# Antibody Fv design against a HigB family toxin

The binder covered the C-terminal helix and tail of a HigB family toxin from a type II toxin-antitoxin system of FCB group bacteria, along with neighbouring strands and a short loop. This surface mixed leucines and a tyrosine with arginines and glutamates.

Target sequence: MRVISRKPLNEFARLYPDSQPGLSAWWKIMKAKSYERPSALKRDFPSASFIGGETTVFNIGGNKYRLVANIVYTMRTVFVEGVYTHIEYDRLTRAGLLGS

Starting Fv: VH: QVQLQESGPGLVKPSETLSLTCSVSGASITTNQSIWIRQPAGKGLEWIGRFSRTGELDYNPSLRSRVTMSVDTSKNQFSLKLTSVTAADTAVYYCARLEVTNRNGRIDIYWGQGTLVTVSS VL: DIQMTQSPATLSASVGDRVSITCRASQSVINYLAWYQQKPGKAPKLLIYKASNLQSGVPSRFSGSGSGSEFTLTISSLQPDDFAIYYCQQLLDVMSTFGQGTKVEIK

A model of the two together, with the target as the first chain:
Amino acid sequence: MRVISRKPLNEFARLYPDSQPGLSAWWKIMKAKSYERPSALKRDFPSASFIGGETTVFNIGGNKYRLVANIVYTMRTVFVEGVYTHIEYDRLTRAGLLGS
Amino acid sequence: QVQLQESGPGLVKPSETLSLTCSVSGASITTNQSIWIRQPAGKGLEWIGRFSRTGELDYNPSLRSRVTMSVDTSKNQFSLKLTSVTAADTAVYYCARLEVTNRNGRIDIYWGQGTLVTVSS
Amino acid sequence: DIQMTQSPATLSASVGDRVSITCRASQSVINYLAWYQQKPGKAPKLLIYKASNLQSGVPSRFSGSGSGSEFTLTISSLQPDDFAIYYCQQLLDVMSTFGQGTKVEIK
Repeated sequence: MRVISRKPLNEFARLYPDSQPGLSAWWKIMKAKSYERPSALKRDFPSASFIGGETTVFNIGGNKYRLVANIVYTMRTVFVEGVYTHIEYDRLTRAGLLGS
Repeated sequence: QVQLQESGPGLVKPSETLSLTCSVSGASITTNQSIWIRQPAGKGLEWIGRFSRTGELDYNPSLRSRVTMSVDTSKNQFSLKLTSVTAADTAVYYCARLEVTNRNGRIDIYWGQGTLVTVSS
Repeated sequence: DIQMTQSPATLSASVGDRVSITCRASQSVINYLAWYQQKPGKAPKLLIYKASNLQSGVPSRFSGSGSGSEFTLTISSLQPDDFAIYYCQQLLDVMSTFGQGTKVEIK
């Protein structure tokens, strides 16, 4: 997949260093694979959540962190919205700032 | 192309109920958040309440006992009622819409032009 | 509730000046901060969303920076059209809150 961009991952890992292994693993898989539809993605990321529209949420470091991405399968492109702690993610969900 | 327009009485007597309606064109009110905000003359902005796209209502705690919001999806309108008004409720009232476009992480906030409501005898 | 504090309250400047306005949140809002310009009798106009993203149609002399709890709006070269009141708004909580405003006025 074309992934836009690594910057949110690097910035988050600077603040939360224990996220680095999970974020690096996610990046490598996404750069190496080309997913045509959500079911193909789900095989590699069984814990991924599809929360509406094109938004997909990945668990990083178990349940500690969330990577939120918009995935456009027709473009084979992943837009990283951000990486959040579990608490931050819950606040954003409540505020209606994630998903369509 | 999304447009919001406030409507309602510009003058309200003390102790009565302020009632406003926001008409939305160019988008459905069920697809994003609908918000009321007010601004007293020469003062800052105060969030009143919102109606989420999933049907949740949330109010500013300082106003909660006096505020009711409602939605009419068939008319693509949402409304504000504020009971027991005083001179302190004199303000420009804005309706607003918050849109989130996840593909690029874009947030758009559309404002109505505002309507002045004066609370006076 | 997340309190938003702007400084300065008033800023006197000349055309061509570089000006900066700061906004501090009582707790982290990540990057979920918006900046607005408001002129008399007008609704607030969105300038910046998510701390640093320029809204479409806003001049490039406007820029936003910061994350967490401290944010800055910068106007690189002040123009006559930029004399207005500026507000920050946090978008992280359901109850959104605004800074008290910064009036940018002619020196």

Every structure and outcome here came from computational prediction, and none was measured in an experiment. Binder residues carry H: or L: for the heavy or light chain and are numbered sequentially along each chain. Residues without a prefix belong to the target.

In the starting model, H:L98, H:V100, L:I30, L:Y32 and L:L92 covered the patch formed by Y84, L92 and L97. Around it, H:E56 and H:D58 paired with R94, L:D93 with R91, and H:R103 with E54. Each candidate was made from, and compared with, the best design up to that point, called the working design.

1. H:R50E with L:Y32V made predicted affinity fall steeply. H:R50 had hydrogen bonded to the backbone of R94, despite their like charges, while L:Y32 had hydrogen bonded to Y84 and rested against L92 and L97. The candidate could not be placed reliably on the target, so its contacts were unknown and neither mutation could be singled out.

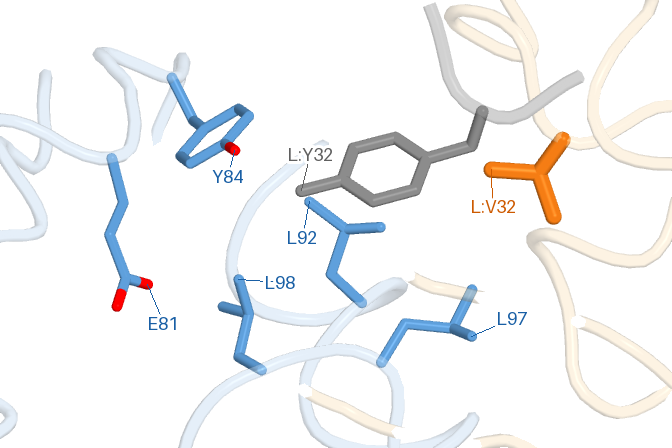
L:Y32V near Y84, L92 and L97, with the old side chain in gray, the new one in orange and target residues in blue. Only one of the repeated predictions is pictured each time, with dashes for its possible hydrogen bonds; the discussion ignores those that don't recur across predictions.

2. L:Y32F raised computed binding, and this candidate became the working design. Without the hydroxyl, the CDR-L1 ring traded its hydrogen bond to Y84 for nonpolar contact and still lay against L92 and L97. A fully hydrophobic ring probably suited this greasy patch better. Elsewhere, H:R53 lost its hydrogen bond to the S100 backbone.

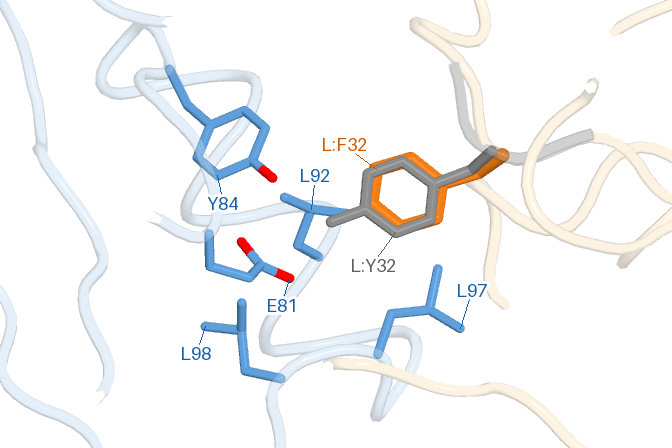
L:Y32F beside target residues Y84, L92 and L97.

3. With H:N102I and H:I107A, computed binding went down sharply. In CDR-H3, H:N102 had hydrogen bonded to T55 and touched G99 and S100. Isoleucine gave these up and leaned on N70, keeping the backbone hydrogen bond to it. H:107 only grazed L97 before and after. A branched side chain may have fitted poorly at H:102, or alanine may have left the loop less supported.

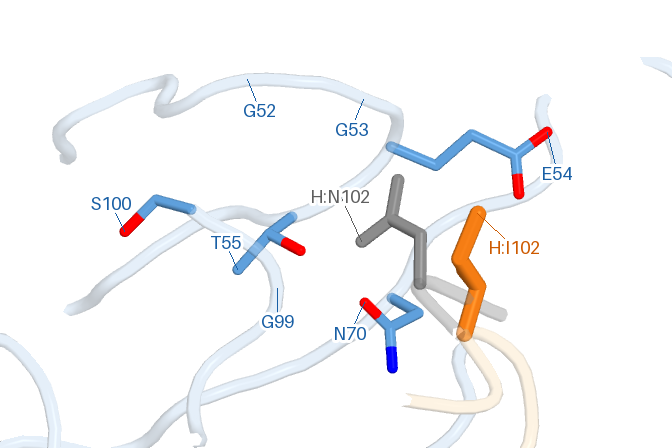
H:N102I with target residues E54, T55, N70, G99 and S100.

4. H:D58K together with L:L91F was expected to hurt. Lysine lost the aspartate's salt bridge to R94 and found no lasting partner, whereas phenylalanine contacted L97 as leucine had. Hydrogen bonds from H:R50 to R94 and L:Q27 to R91 also disappeared, although the L:S28 backbone gained one to R91. Extra positive charge near R94 was a plausible cause, but so was the larger ring.

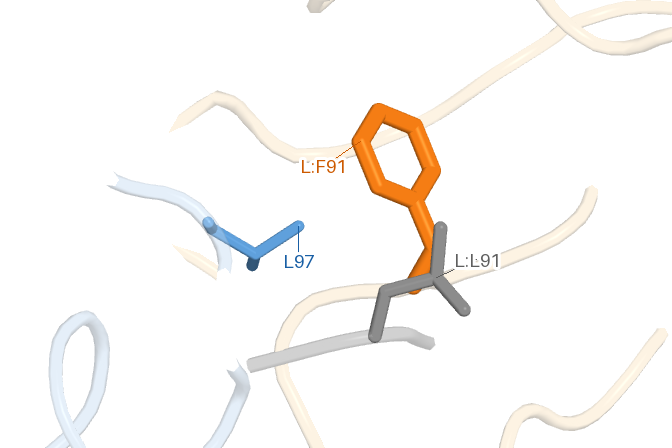
L:L91F next to target residue L97.

5. Predicted affinity fell a long way with H:D58S and L:F32D. The mutations removed a salt bridge partner of R94 and the ring covering Y84, L92 and L97, and no dependable model of the complex emerged. Burying a carboxylate against leucines is generally costly, though its share of this loss was unknown.

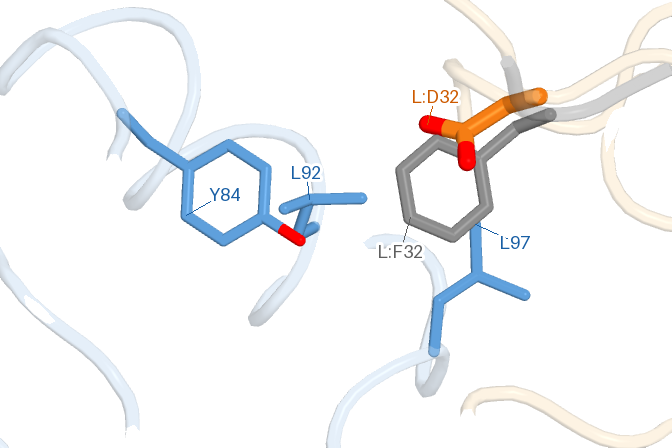
L:F32D laid onto the working design's pose, with Y84, L92 and L97.

6. L:S28E plus L:F32A lowered computed binding. Alanine no longer reached Y84 and only skimmed L92 and L97, while glutamate, like the serine before it, hardly met R91. L:I30 picked up contact with L92, but R91 lost its bonds to L:Q27 and L:D93. The space left by the ring seemed the likelier cause.

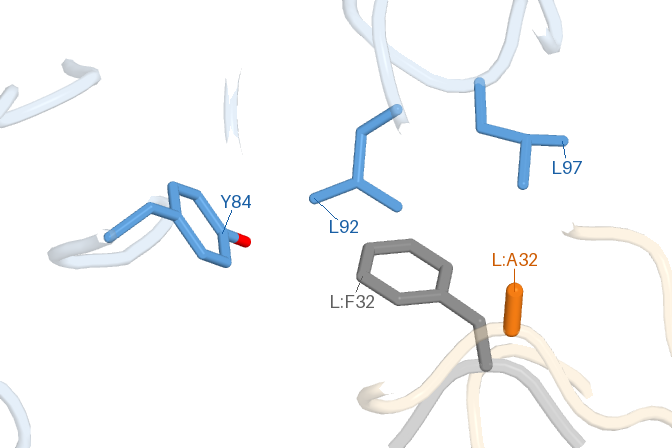
L:F32A with target residues Y84, L92 and L97.

7. H:R103K left predicted affinity essentially unchanged and was not adopted. Arginine had formed a salt bridge with E54, whereas lysine only brushed E54 and N70. That bridge apparently contributed little, as is common for ion pairs that compete with water.

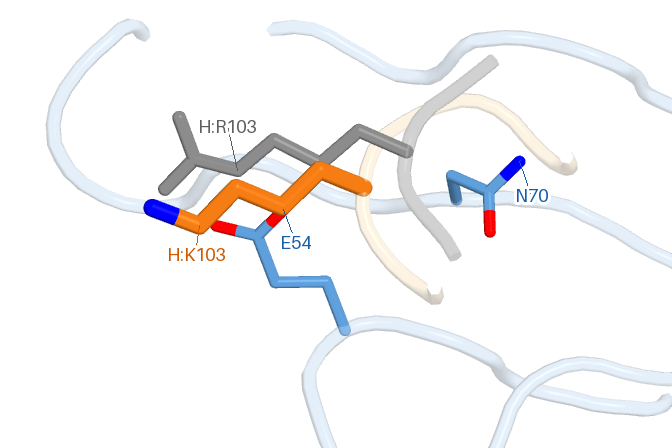
H:R103K near target residues E54 and N70.

8. L:F32E alone was expected to hurt. Glutamate still lay against L92 and L97 but lost the ring's contact with Y84. Its methylene groups could probably supply some packing, at the price of bringing a charge onto a nonpolar surface.

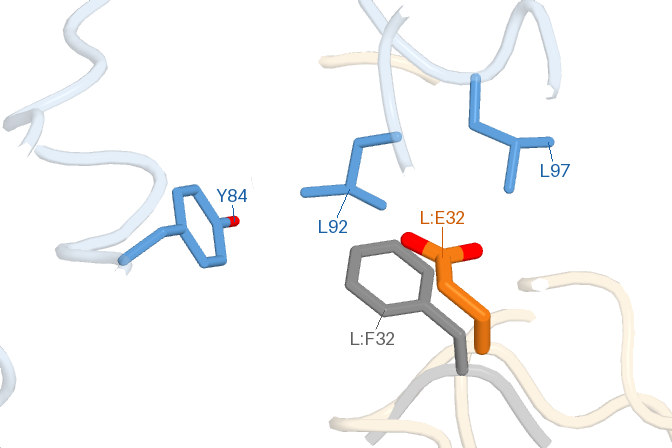
L:F32E with target residues Y84, L92 and L97.

9. Computed binding went up with H:N102G and H:N104G, and both entered the working design. H:102 gave up its hydrogen bonds to T55 and N70 and its contacts with G99 and S100. In exchange, H:104, previously without a stable partner, bonded to N70 through its backbone, and H:V100 reached target L98. Glycine allows backbone angles that most residues resist, which may have let CDR-H3 settle more comfortably.

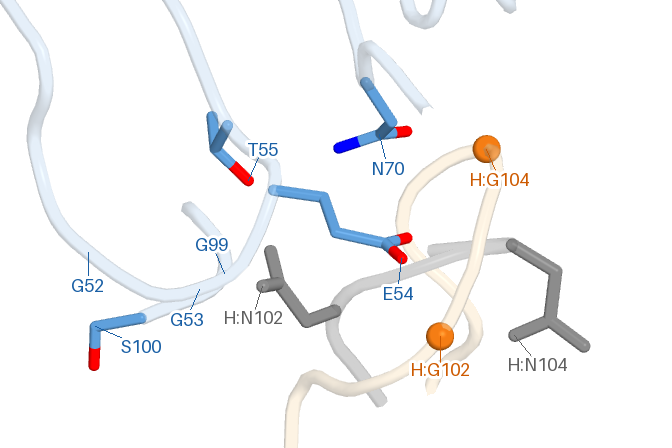
H:N102G and H:N104G with target residues E54, T55, N70, G99 and S100.

10. H:L98M combined with H:R103K was expected to help, and the pair was carried forward. Methionine kept the contact with L97. Lysine lay against E54, giving up arginine's salt bridge and its contacts with V72 and F79. A hydrogen bond formed between the backbones of H:G102 and E54, while H:V100 left target L98. The neutral result of candidate 7 hinted that flexible methionine mattered, but the loop had since changed, so credit stayed with the pair.

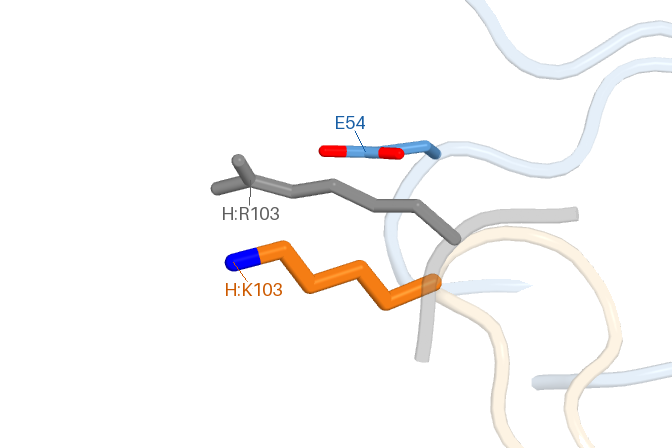
H:R103K beside E54, with the previous binder laid onto the new pose.

11. H:T101V and L:Q27E brought predicted affinity down. Glutamate turned a marginal contact with R91 into a salt bridge, while valine lost threonine's light touch on G99 and S100. H:V100 regained target L98, but the backbone bond between H:G102 and E54 broke. A disturbance in CDR-H3 may have outweighed the new ion pair.

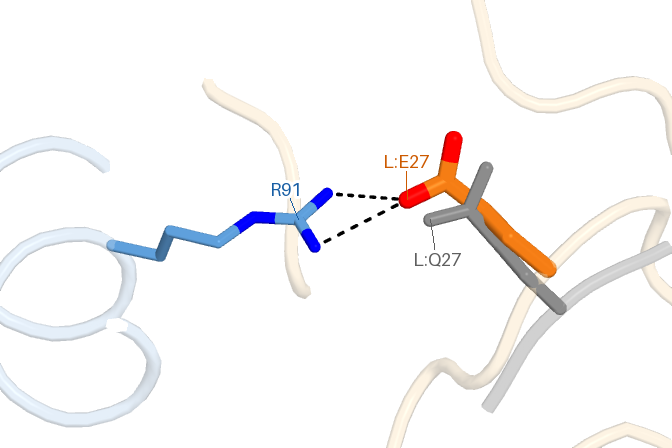
L:Q27E next to target residue R91.

12. Computed binding held about level with H:D58E and L:S28G, so the working design stayed as it was. The longer acid did not maintain the salt bridge to R94, and L:28 remained at the fringe of R91. Either that bridge was dispensable or the glycine offset its loss.

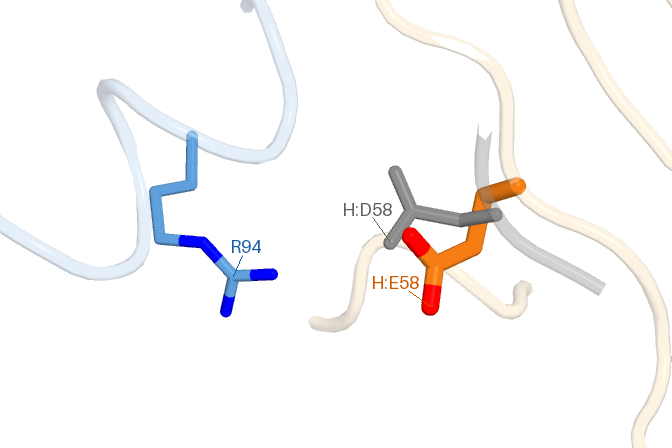
H:D58E near target residue R94.

13. H:G104N, a return to the starting residue, made predicted affinity fall. Asparagine sat only loosely by N70, F79 and E81, without glycine's backbone bond to N70. The H:G102 backbone switched from E54 to N70, and L:K50 lost a salt bridge with E81. This single mutation showed that glycine mattered here, presumably by letting the loop lie close to the target.

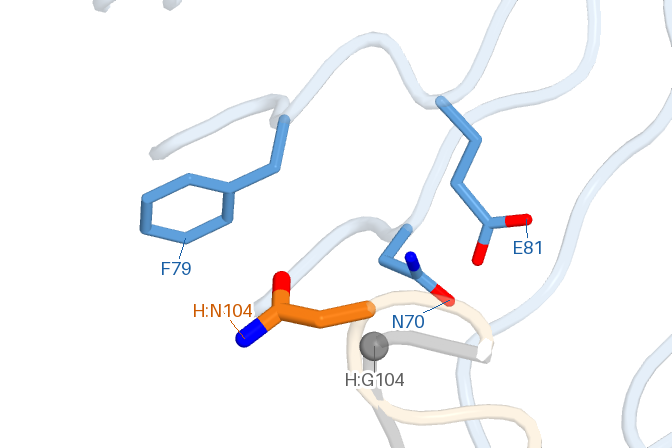
H:G104N with target residues N70, F79 and E81.

14. The pairing of H:M98L and H:T101I was expected to hurt. Leucine scarcely reached L97, where methionine had packed, and isoleucine made no lasting contact. The bonds from H:G102 to E54 and from L:K50 to E81 were lost. Looser packing could have been responsible, as could replacing H:T101, a feature shared with candidate 11.

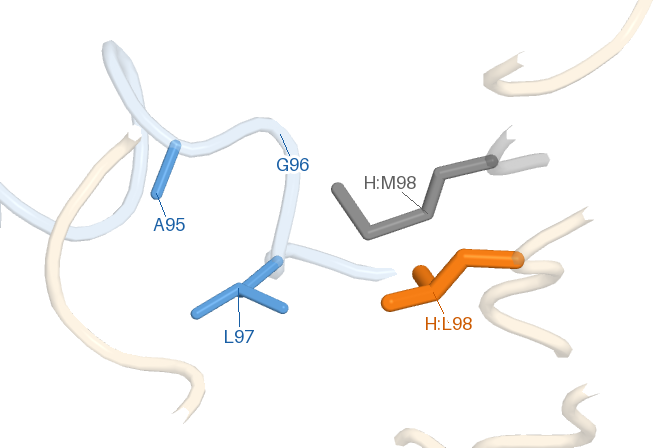
H:M98L beside target residues A95, G96 and L97.

15. L:F32N sent computed binding far down. Asparagine kept contact with L97 but not with Y84 or L92, and the backbone bond between H:G102 and E54 also went. A small polar amide was probably a poor cover for the hydrophobic patch, though the contacts did not fully explain why the drop exceeded that of the alanine-bearing candidate 6.

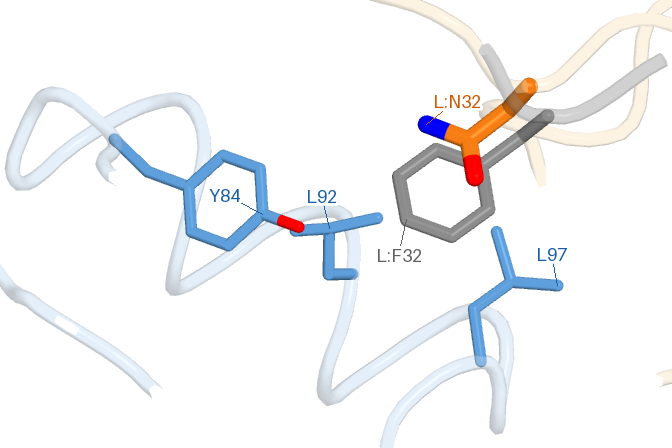
L:F32N with target residues Y84, L92 and L97.

The best design overall was candidate 10, carrying L:Y32F, H:L98M, H:N102G, H:R103K and H:N104G. Its predicted binding was far better than that of the starting Fv, and its interface was modelled with confidence.

Final Fv: VH: QVQLQESGPGLVKPSETLSLTCSVSGASITTNQSIWIRQPAGKGLEWIGRFSRTGELDYNPSLRSRVTMSVDTSKNQFSLKLTSVTAADTAVYYCARMEVTGKGGRIDIYWGQGTLVTVSS VL: DIQMTQSPATLSASVGDRVSITCRASQSVINFLAWYQQKPGKAPKLLIYKASNLQSGVPSRFSGSGSGSEFTLTISSLQPDDFAIYYCQQLLDVMSTFGQGTKVEIK

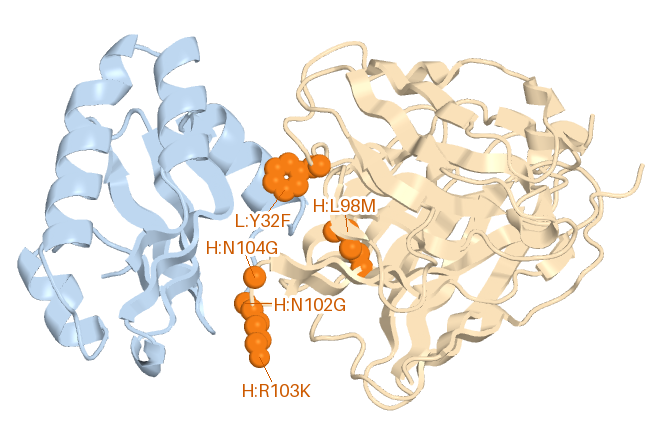
The final complex, with the target in pale blue, the binder in pale orange and side chains that differ from the start as orange spheres.

The predictions favored a hydrophobic cover over Y84, L92 and L97. Phenylalanine was the best residue tried at L:32, and nonpolar side chains at L:I30, L:L91, L:L92, H:M98 and H:V100 completed the cover. They also favored a CDR-H3 that met E54 and N70 through its backbone, with glycine at H:102 and H:104, the latter supported by a single mutation. Either lysine or arginine served at H:103.

Around this core, the final model paired H:D58 with R94, L:D93 with R91 and L:K50 with E81, although gaining or losing a salt bridge was a poor guide to the outcome. The clearest things to avoid were small, polar or charged residues at L:32 and asparagine at H:104. On the weaker evidence of paired mutations, the predictions also disfavored branched hydrophobic residues at H:101 or H:102 and a positive charge at H:58.